Designing a minibinder against a fungal CxC1-like protein

How can a small protein fit a surface where oily side chains lie among charged ones, spread over helices and loops? That is the problem posed by this site on the CxC1-like cysteine cluster associated with KDZ transposases domain-containing protein of Hydnum rufescens UP504.

Target sequence, possibly one domain of the protein: MKDKQSQHALHKLAQADRWNREVLPSLIRPYMKVTRGRFSDLSAEEPHSPAVCRCGAPRPLRVLCVSMERLEEVVLMVCPCRLAAIQLVKCSFFPCAPLFPTLAVSLDMLEFVASLFLHMAPNERAWAATLVEYLKARGYEFATGDSFRRHFVNALVALSGACLVGQGRDYSNCAG

The starting binder has 63 residues, with two helices joined by a loop: MTKEERAEYRLRQRKIMKEKFDEKIEEIRAEGGDIDPDYYEIIYRTFALGLEDYLDFLEEEED

Predicted complex (target, then binder):
């Protein structure tokens, strides 16, 4: 009983470790290039990142990309040499998982909402509901609307909590 | 996992993320990148959200 639970926990630790040790650090340069272009003054390309894939077996990955004005499902060709996360950030979307994201959110939208919640009491349910209704009025529908809204809302609350903790407020006060 | 084990796991993951994030930021600064404090906060906030969202997603998959 405990042996199976211990193996599952070890796999989750390895997945999160890869996210933190390998994937997230590799996203910083692409993020800066698409948001402010600061590396254009310093040669924005990473000199050691080859474009050539030697895996020989890339696989398709379907990703729902969410922005203020649309939902777009894209298909990325993914392999260990060409991570979906890096491809998504280069397109101005933040991946919601390290290796095989099925959801990504617009960087501009994410930054706007984070800034908004610094100037008003955070109301993540209202934001998510408004976005779903706004996009539905434009002809875009989420396949699992209620579940997605709750997941998206949790992500926004976590972001608001991180900002407020950095300003001297604890994380629990941001759940409001 | 127990609630205590889960909280310790999330705290450990936040520390690892912060360490690797700051390590990369300093690497970029050493190459001449200018990352002012406001921009650092924006980048860190966005990436911390990604970690928390991922950790929440993993917990939902266990249910």
């Amino acid at each position: 009983m405990k042996d199976k639970q211990s193996q599952h926990a070890l796999h989750k630790l390895a997945q999160a470790d890869r996210w933190n040790r390998e994937v997230l650090p590799s996203l910083i340069r692409p993020y800066m290039k698409v948001t402010r272009g600061r590396f254009s003054d310093l040669s924005a390309e990473e000199p050691h990142s080859p474009a050539v894939c030697r895996c020989g077996a890339p696989r398709p990955l379907r990703v729902l990309c969410v922005s203020m004005e649309r939902l777009e499902e894209v298909v990325l060709m993914v392999c260990p040499c060409r991570l979906a996360a890096i491809q998504l950030v280069k397109c101005s979307f933040f991946p919601c998982a390290p290796l095989f994201p099925t959801l990504a959110v617009s960087l501009d939208m994410l930054e706007f909402v984070a800034s908004l919640f610094l100037h008003m009491a955070p109301n993540e349910r209202a934001w998510a509901a408004t976005l779903v209704e706004y996009l539905k009025a434009r002809g875009y529908e989420f396949a699992t609307g209620d579940s997605f809204r709750r997941h998206f809302v949790n992500a926004l609350v976590a972001l608001s909590g991180a900002c407020l903790v950095g300003q001297g407020r604890d994380y629990s006060n941001c759940a409001g | 996992m127990t609630k205590e084990e889960r909280a310790e796991y999330r705290l450990r993951q936040r520390k690892i993320m912060k360490e690797k994030f700051d390590e990369k930021i300093e690497e970029i600064r050493a190459e001449g990148g200018d990352i002012d404090p406001d921009y650092y906060e924006i980048i860190y906030r966005t990436f911390a959200l990604g970690l928390e969202d991922y950790l929440d997603f993993l917990e939902e998959e266990e249910d």

All structures and binding effects here are computed, and only experiments could confirm them. Each variant is made from and compared with the baseline, the best design so far. Substitutions always belong to the binder.

Q: Loop residue I35 touches target M32. In helix 2, F47 sits among target L24, L27, I28, Y31 and F94, while E60 grazes target N154. What does I35Y + F47Y + E60T do?

A: It is predicted to be strongly deleterious, and no reliable binding pose emerges. Burying a hydroxyl among the oily neighbours of position 47 may be costly, but the three effects cannot be separated.

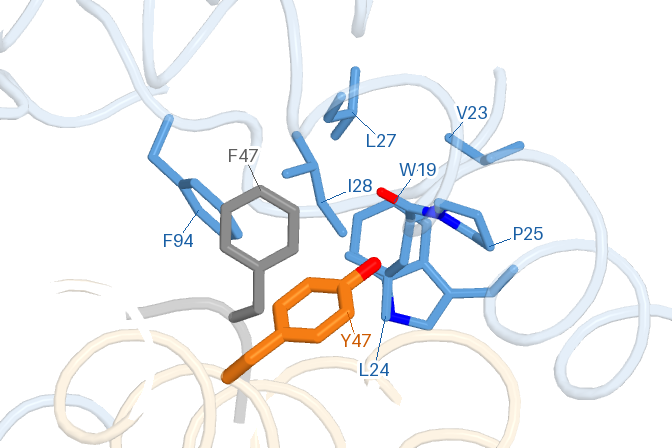
F47Y laid onto the earlier pose, with the old side chain gray, the new one orange and target residues, including L24, I28 and F94, blue. Each close-up shows one of several predicted models, with close polar atoms joined by dashes; the text counts only contacts that most of the models share.

Q: Y44, in helix 2, has no lasting target contact. What follows from Y44F?

A: The substitution is predicted to be beneficial and enters the baseline. F44 also lacks a steady partner, although binder T46, L49 and D56 gain contacts with target Y31, L156 and N154, respectively. The benefit may be indirect.

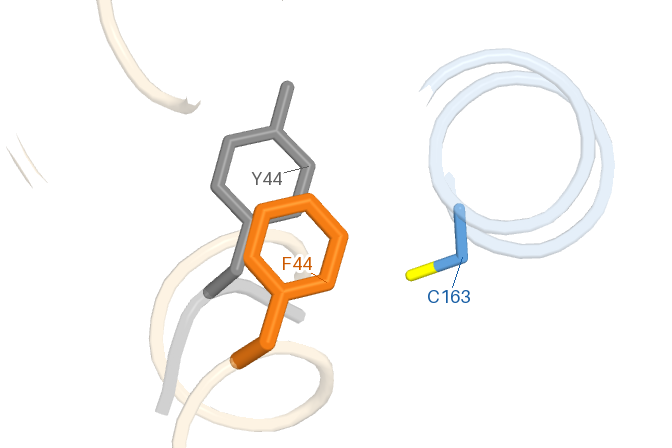
Y44F with target C163.

Q: K20, in helix 1, lies beside the similarly charged target R21. In helix 2, G50 skims target W19 and F94, and F57 rests on target H151. How does K20S + G50M + F57Q fare?

A: This combination is predicted to be strongly beneficial, and all three are carried forward. S20 hydrogen-bonds to the backbone of target N20, M50 nestles against target F94, C96, L110 and F152, and Q57 stays on target H151. Binder L11 and R14 also reach the target's C-terminal region. Filling a hydrophobic space and easing repulsion could both contribute.

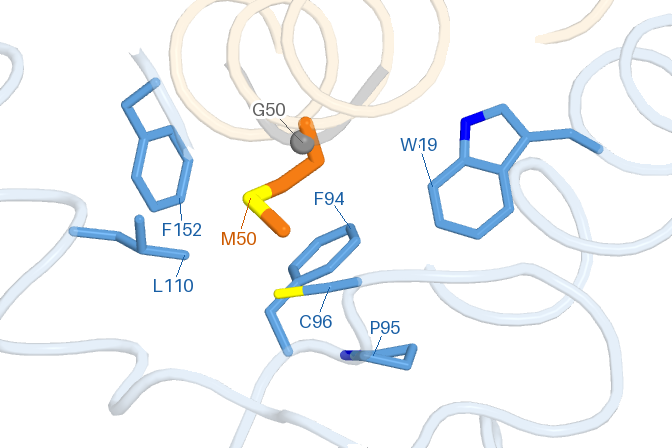
G50M with target F94, C96, L110 and F152.

Q: I42, in helix 2, leans on target E111. What is the effect of I42H?

A: It is predicted to be deleterious. H42 hydrogen-bonds to target Y31 and the backbone of target L159, and the binder shifts. The new bonds may not repay the cost of stripping water from histidine and moving the interface.

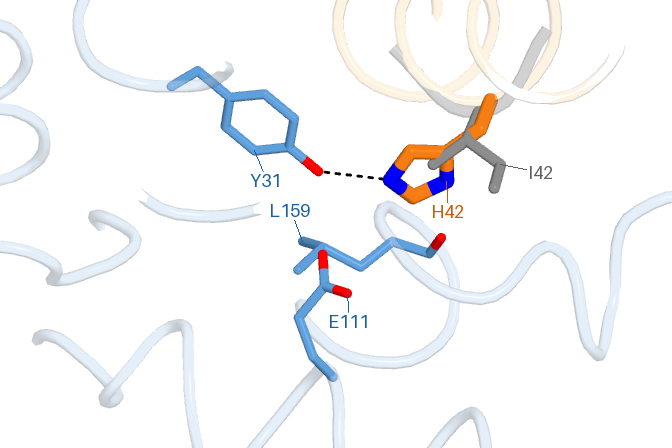
I42H with target Y31, E111 and L159, the old binder laid onto the new pose.

Q: Along helix 2, Y39 contacts target M32, T35, R36 and F39; T46 meets target Y31, F94 and L110; and L49 touches target F152, A155, L156 and L159. What about Y39E + T46I + L49M?

A: The prediction is deleterious. E39 forms salt bridges with target R36 and R38, I46 moves toward target E111 and A114, and M49 exchanges target F152 for L110. Each loses aromatic neighbours, which may outweigh the new charge pairs.

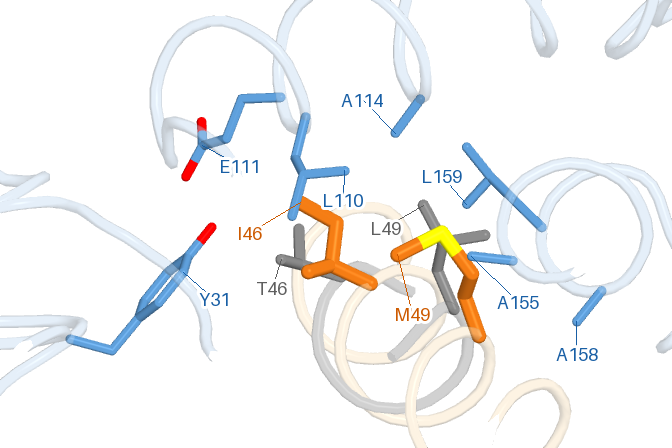
L49M + T46I with target Y31, L110, A155 and L159.

Q: E60, late in helix 2, only brushes target R150. Does E60A matter?

A: It is predicted to be neutral, so the baseline stands. A60 has no steady contact, suggesting that the glutamate adds little. Binder L11 also loses target N173 and C174, apparently at little cost.

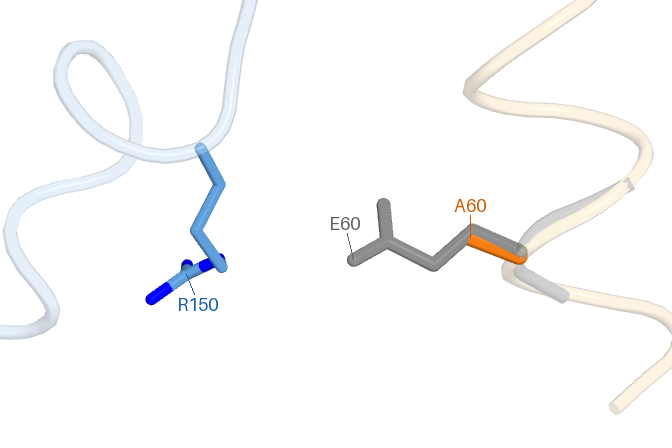
E60A with target R150.

Q: I42 touches target E111, and F47 occupies the patch around target L27 and F94. Y54, also in helix 2, hydrogen-bonds to target Q15 and contacts target W19, A97 and P98. What does I42T + F47H + Y54F do?

A: The variant is predicted to be strongly deleterious and cannot be placed reliably on the target. A more polar ring at position 47 is again a suspect, though not an isolated one.

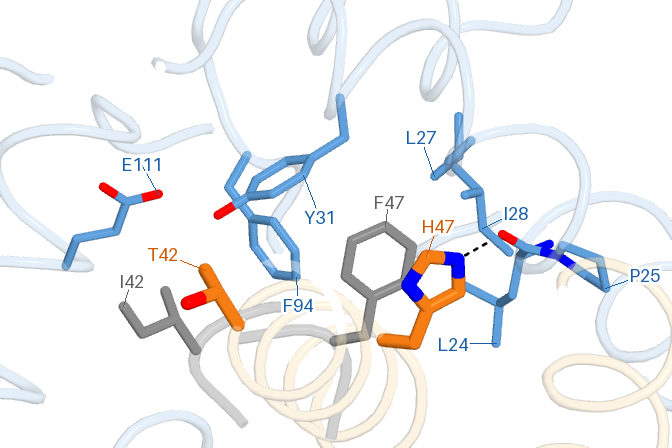
F47H + I42T with target L27, Y31, F94 and E111.

Q: E41, in helix 2, lies at the fringe of target G166, Q167 and G168. What happens when E41R reverses its charge?

A: The reversal is predicted to be deleterious. R41 finds no lasting partner, and binder M50 loses target F152. The local contacts offer no clear explanation.

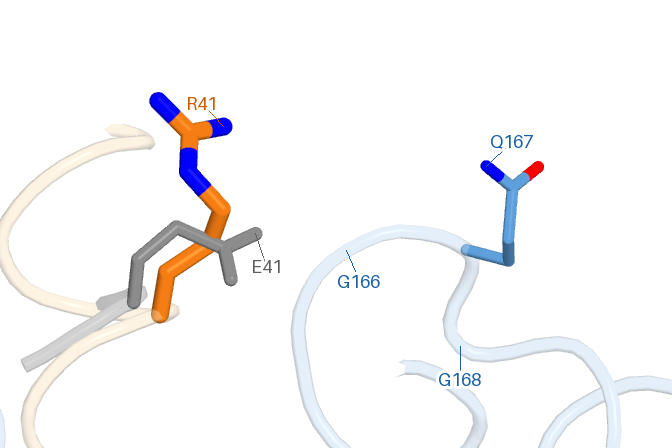
E41R with target G166, Q167 and G168.

Q: K18, in helix 1, grazes target G168, R169 and S172. How does K18Q compare?

A: A deleterious effect is predicted. Q18 retains only a glancing contact with target R169, and such marginal contacts do not account for the result.

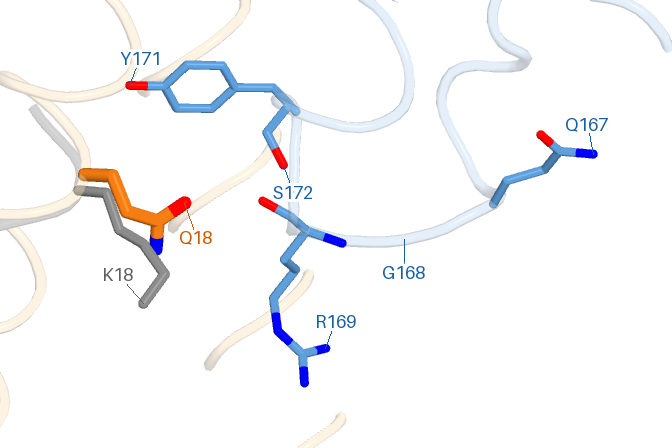
K18Q with target G168, R169 and S172.

Q: M50 lies against target F94, C96, L110 and F152. What does M50G do?

A: It is predicted to be strongly deleterious. G50 scarcely reaches target W19 and F94. This single reversal shows that methionine matters to the modelled interface, probably by filling a hydrophobic pocket and perhaps by steadying the helix.

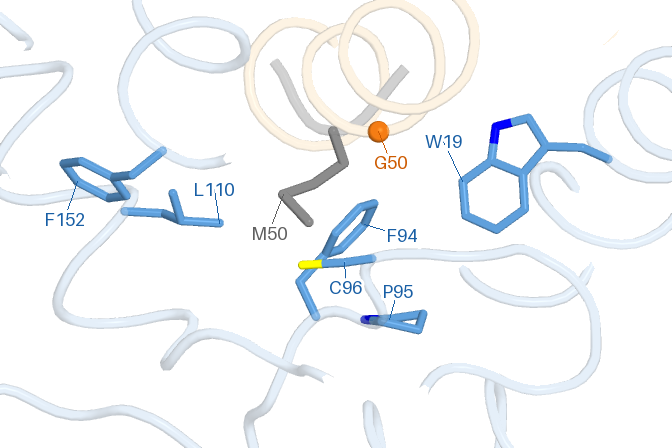
M50G with target W19, F94, L110 and F152.

Q: Y40, in helix 2, makes only light contact with target Q167. What comes of Y40Q?

A: This substitution is predicted to be strongly deleterious. Q40 has no steady target contact, and the interface does not explain so large an effect. The ring might support the binder's own fold.

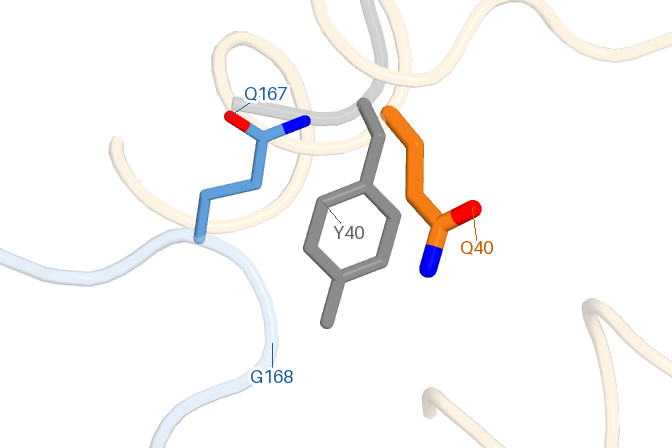
Y40Q with target Q167 and G168.

Q: In the current baseline, F44 touches target L164, G168 and Y171, M50 sits by target F94, and Q57 meets target H151. How does F44Y + M50G + Q57F fare?

A: Together they are predicted to be strongly deleterious. Y44 and F57 have no lasting contacts, and G50 hardly touches the target. Losing methionine could suffice, given its effect alone.

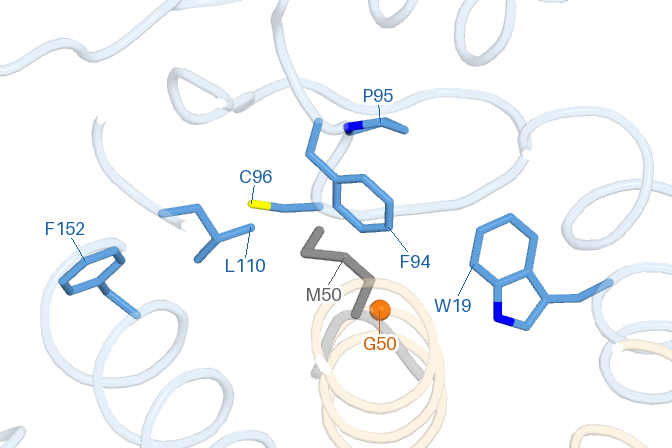
M50G with target F94, C96, L110 and F152.

Q: R14, in helix 1, rests on target Y171 and hydrogen-bonds to the backbone of target C174. What does R14Q change?

A: The effect is predicted to be neutral, and R14 stays. Q14 bonds instead to the backbone of target A158, so one polar contact may replace another.

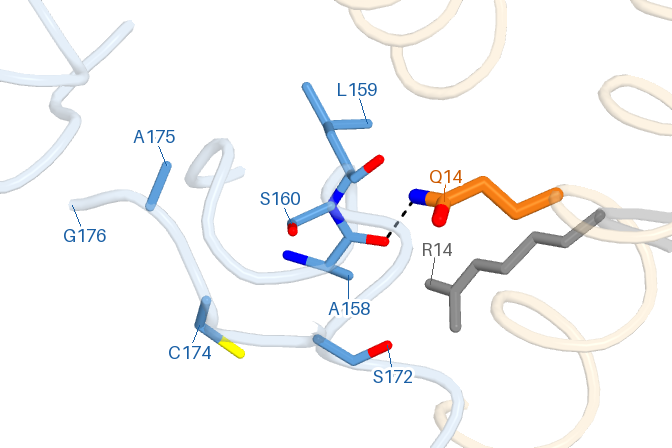
R14Q with target A158 and C174.

Q: D53, in helix 2, hydrogen-bonds to target H151 and the backbone of target F152. What follows from D53P?

A: Proline is predicted to be strongly deleterious here. It touches target A155 but makes neither bond. Lacking a backbone amide hydrogen, it may also distort the helix.

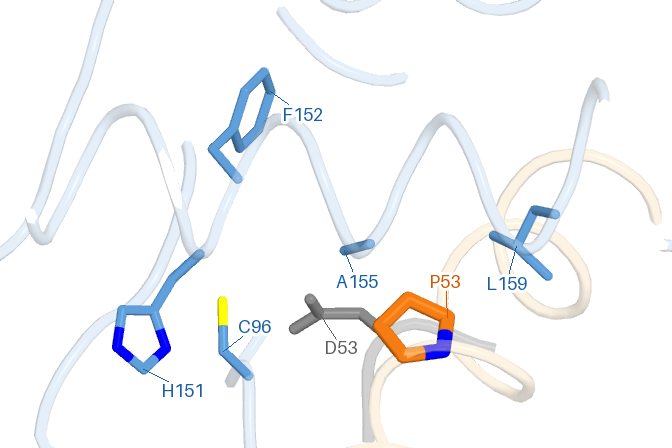
D53P with target H151, F152 and A155.

Q: Y54 hydrogen-bonds to target Q15 and lies against target W19, A97 and P98. What about Y54L?

A: The exchange is predicted to be deleterious. The pose moves, with L54 touching target A16, W19, P98 and L99. Leucine stays in contact but probably cannot replace the broad ring and its hydroxyl.

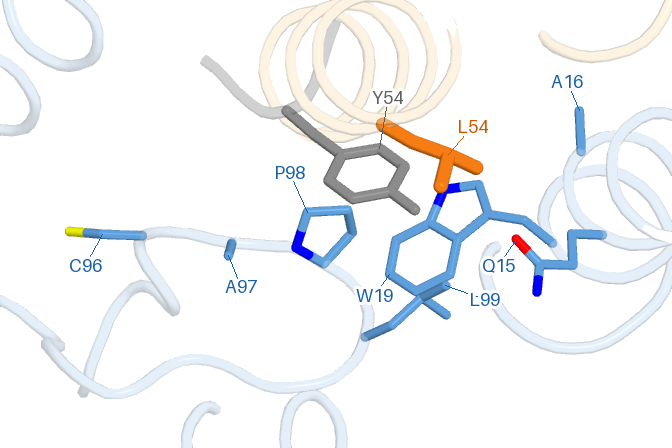
Y54L with target Q15, W19, P98 and L99.

Q: M17, in helix 1, touches target N20 and Y171. In helix 2, F47 contacts the patch including target L24, while E52 meets target A155 and A158 and hydrogen-bonds to target Y171. What does M17L + F47M + E52D do?

A: A strongly deleterious outcome is predicted. L17 moves to target L24, which M47 no longer reaches, and D52 keeps only target A158. Losing the ring at position 47 and these contacts with target Y171 may both count.

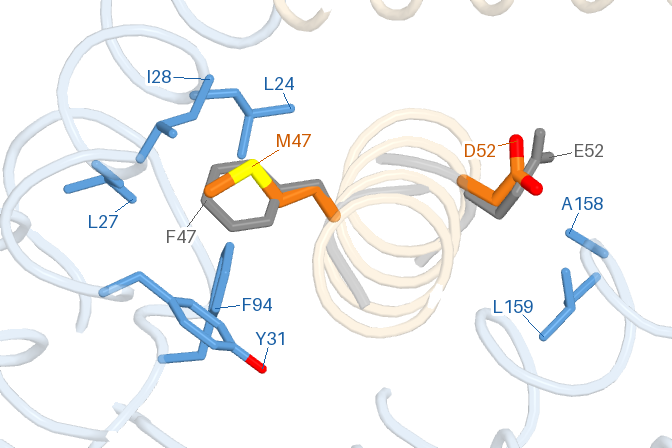
F47M + E52D with target L24, Y31, F94 and A158.

Q: M17 contacts target N20 and Y171, loop residue D34 brushes target R38 and F39, and I42 meets target E111. How does M17L + D34W + I42H compare?

A: It is predicted to be strongly deleterious. In a shifted pose, L17 touches target L24, the W34 backbone hydrogen-bonds to target R38, and H42 bonds to target Y31. I42H is unfavorable alone, and the others may add to its cost.

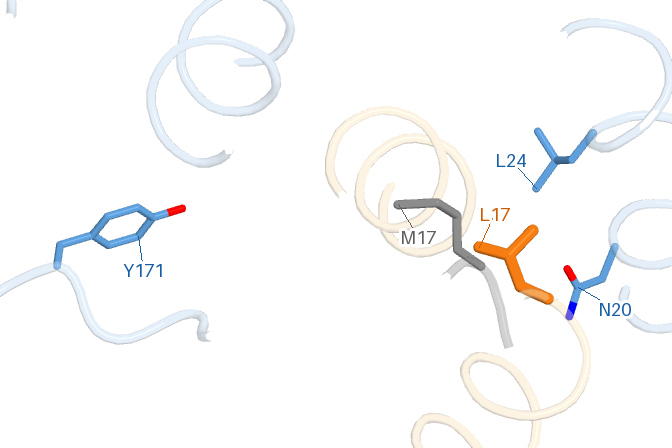
M17L with target N20, L24 and Y171.

Q: F44 touches target L164, G168 and Y171, L49 meets target F152, A155, L156 and L159, and E62, ending helix 2, pairs with target K12. What results from F44Y + L49V + E62D?

A: The set is predicted to be strongly deleterious. Y44 loses its steady contacts, V49 reaches only target A158, and D62 lacks the salt bridge. Shorter side chains and an added hydroxyl plausibly loosen the fit, though no single cause is isolated.

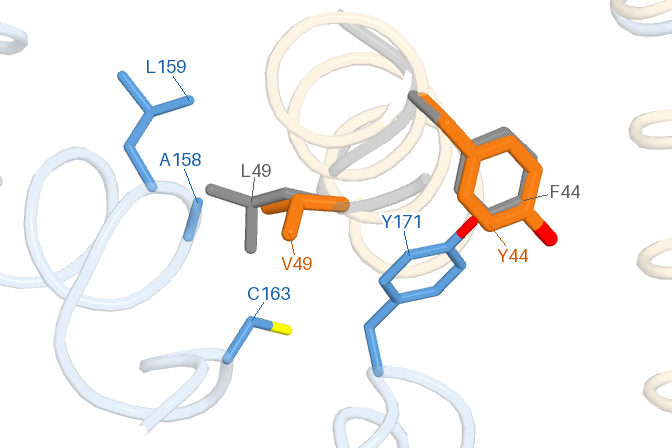
L49V + F44Y with target A158, L159 and Y171, the old binder laid onto the new pose.

Q: In helix 2, L51, Q57 and L58 rest on target N20, H151 and K12, respectively. What does L51V + Q57H + L58K do?

A: This variant is predicted to be strongly deleterious. The binder shifts, V51 meets target W19, and H57 and K58 merely graze target H151 and H11. Valine's low helix preference, or placing lysine near target K12, could be responsible.

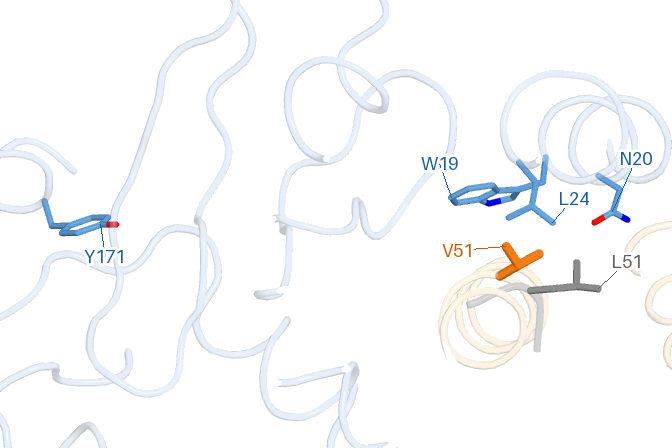
L51V with target W19, N20, L24 and Y171.

The best design overall carries K20S + Y44F + G50M + F57Q, a combination predicted to be strongly beneficial relative to the start: MTKEERAEYRLRQRKIMKESFDEKIEEIRAEGGDIDPDYYEIIFRTFALMLEDYLDQLEEEED

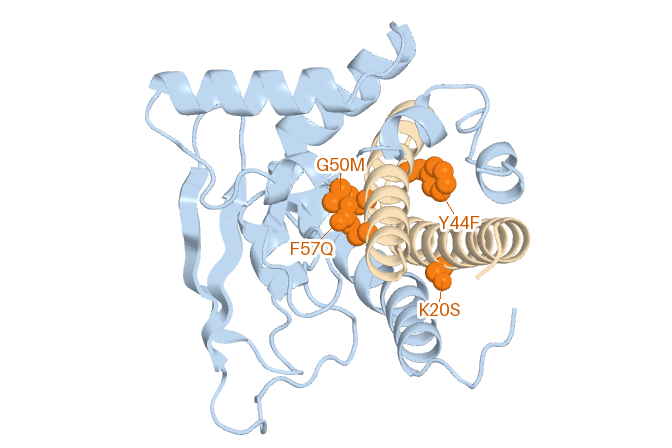
The final complex, with the target pale blue, the binder pale orange and side chains that differ from the start as orange spheres.

The predictions favor a binder whose second helix presents a hydrophobic face. Methionine at position 50, against target F94, C96, L110 and F152, has the clearest support. Phenylalanine is preferred to tyrosine at position 44. Binder F47 and L49 cover neighbouring nonpolar patches, although the evidence for them comes from combined substitutions.

Around that core, the models favor hydrogen bonds from binder D53 to target H151 and F152, and from binder Y54 to target Q15. Small, uncharged S20 and polar Q57 fit the best binder, but their individual value is unresolved. Binder positions 14 and 60 tolerate the substitutions tried.

The predictions argue against glycine at binder position 50, proline at 53, leucine at 54, histidine at 42 and probably polar rings at 47, and against trading nonpolar packing for new polar bonds. They also favor keeping binder K18, Y40 and E41, even though these make little contact with the target.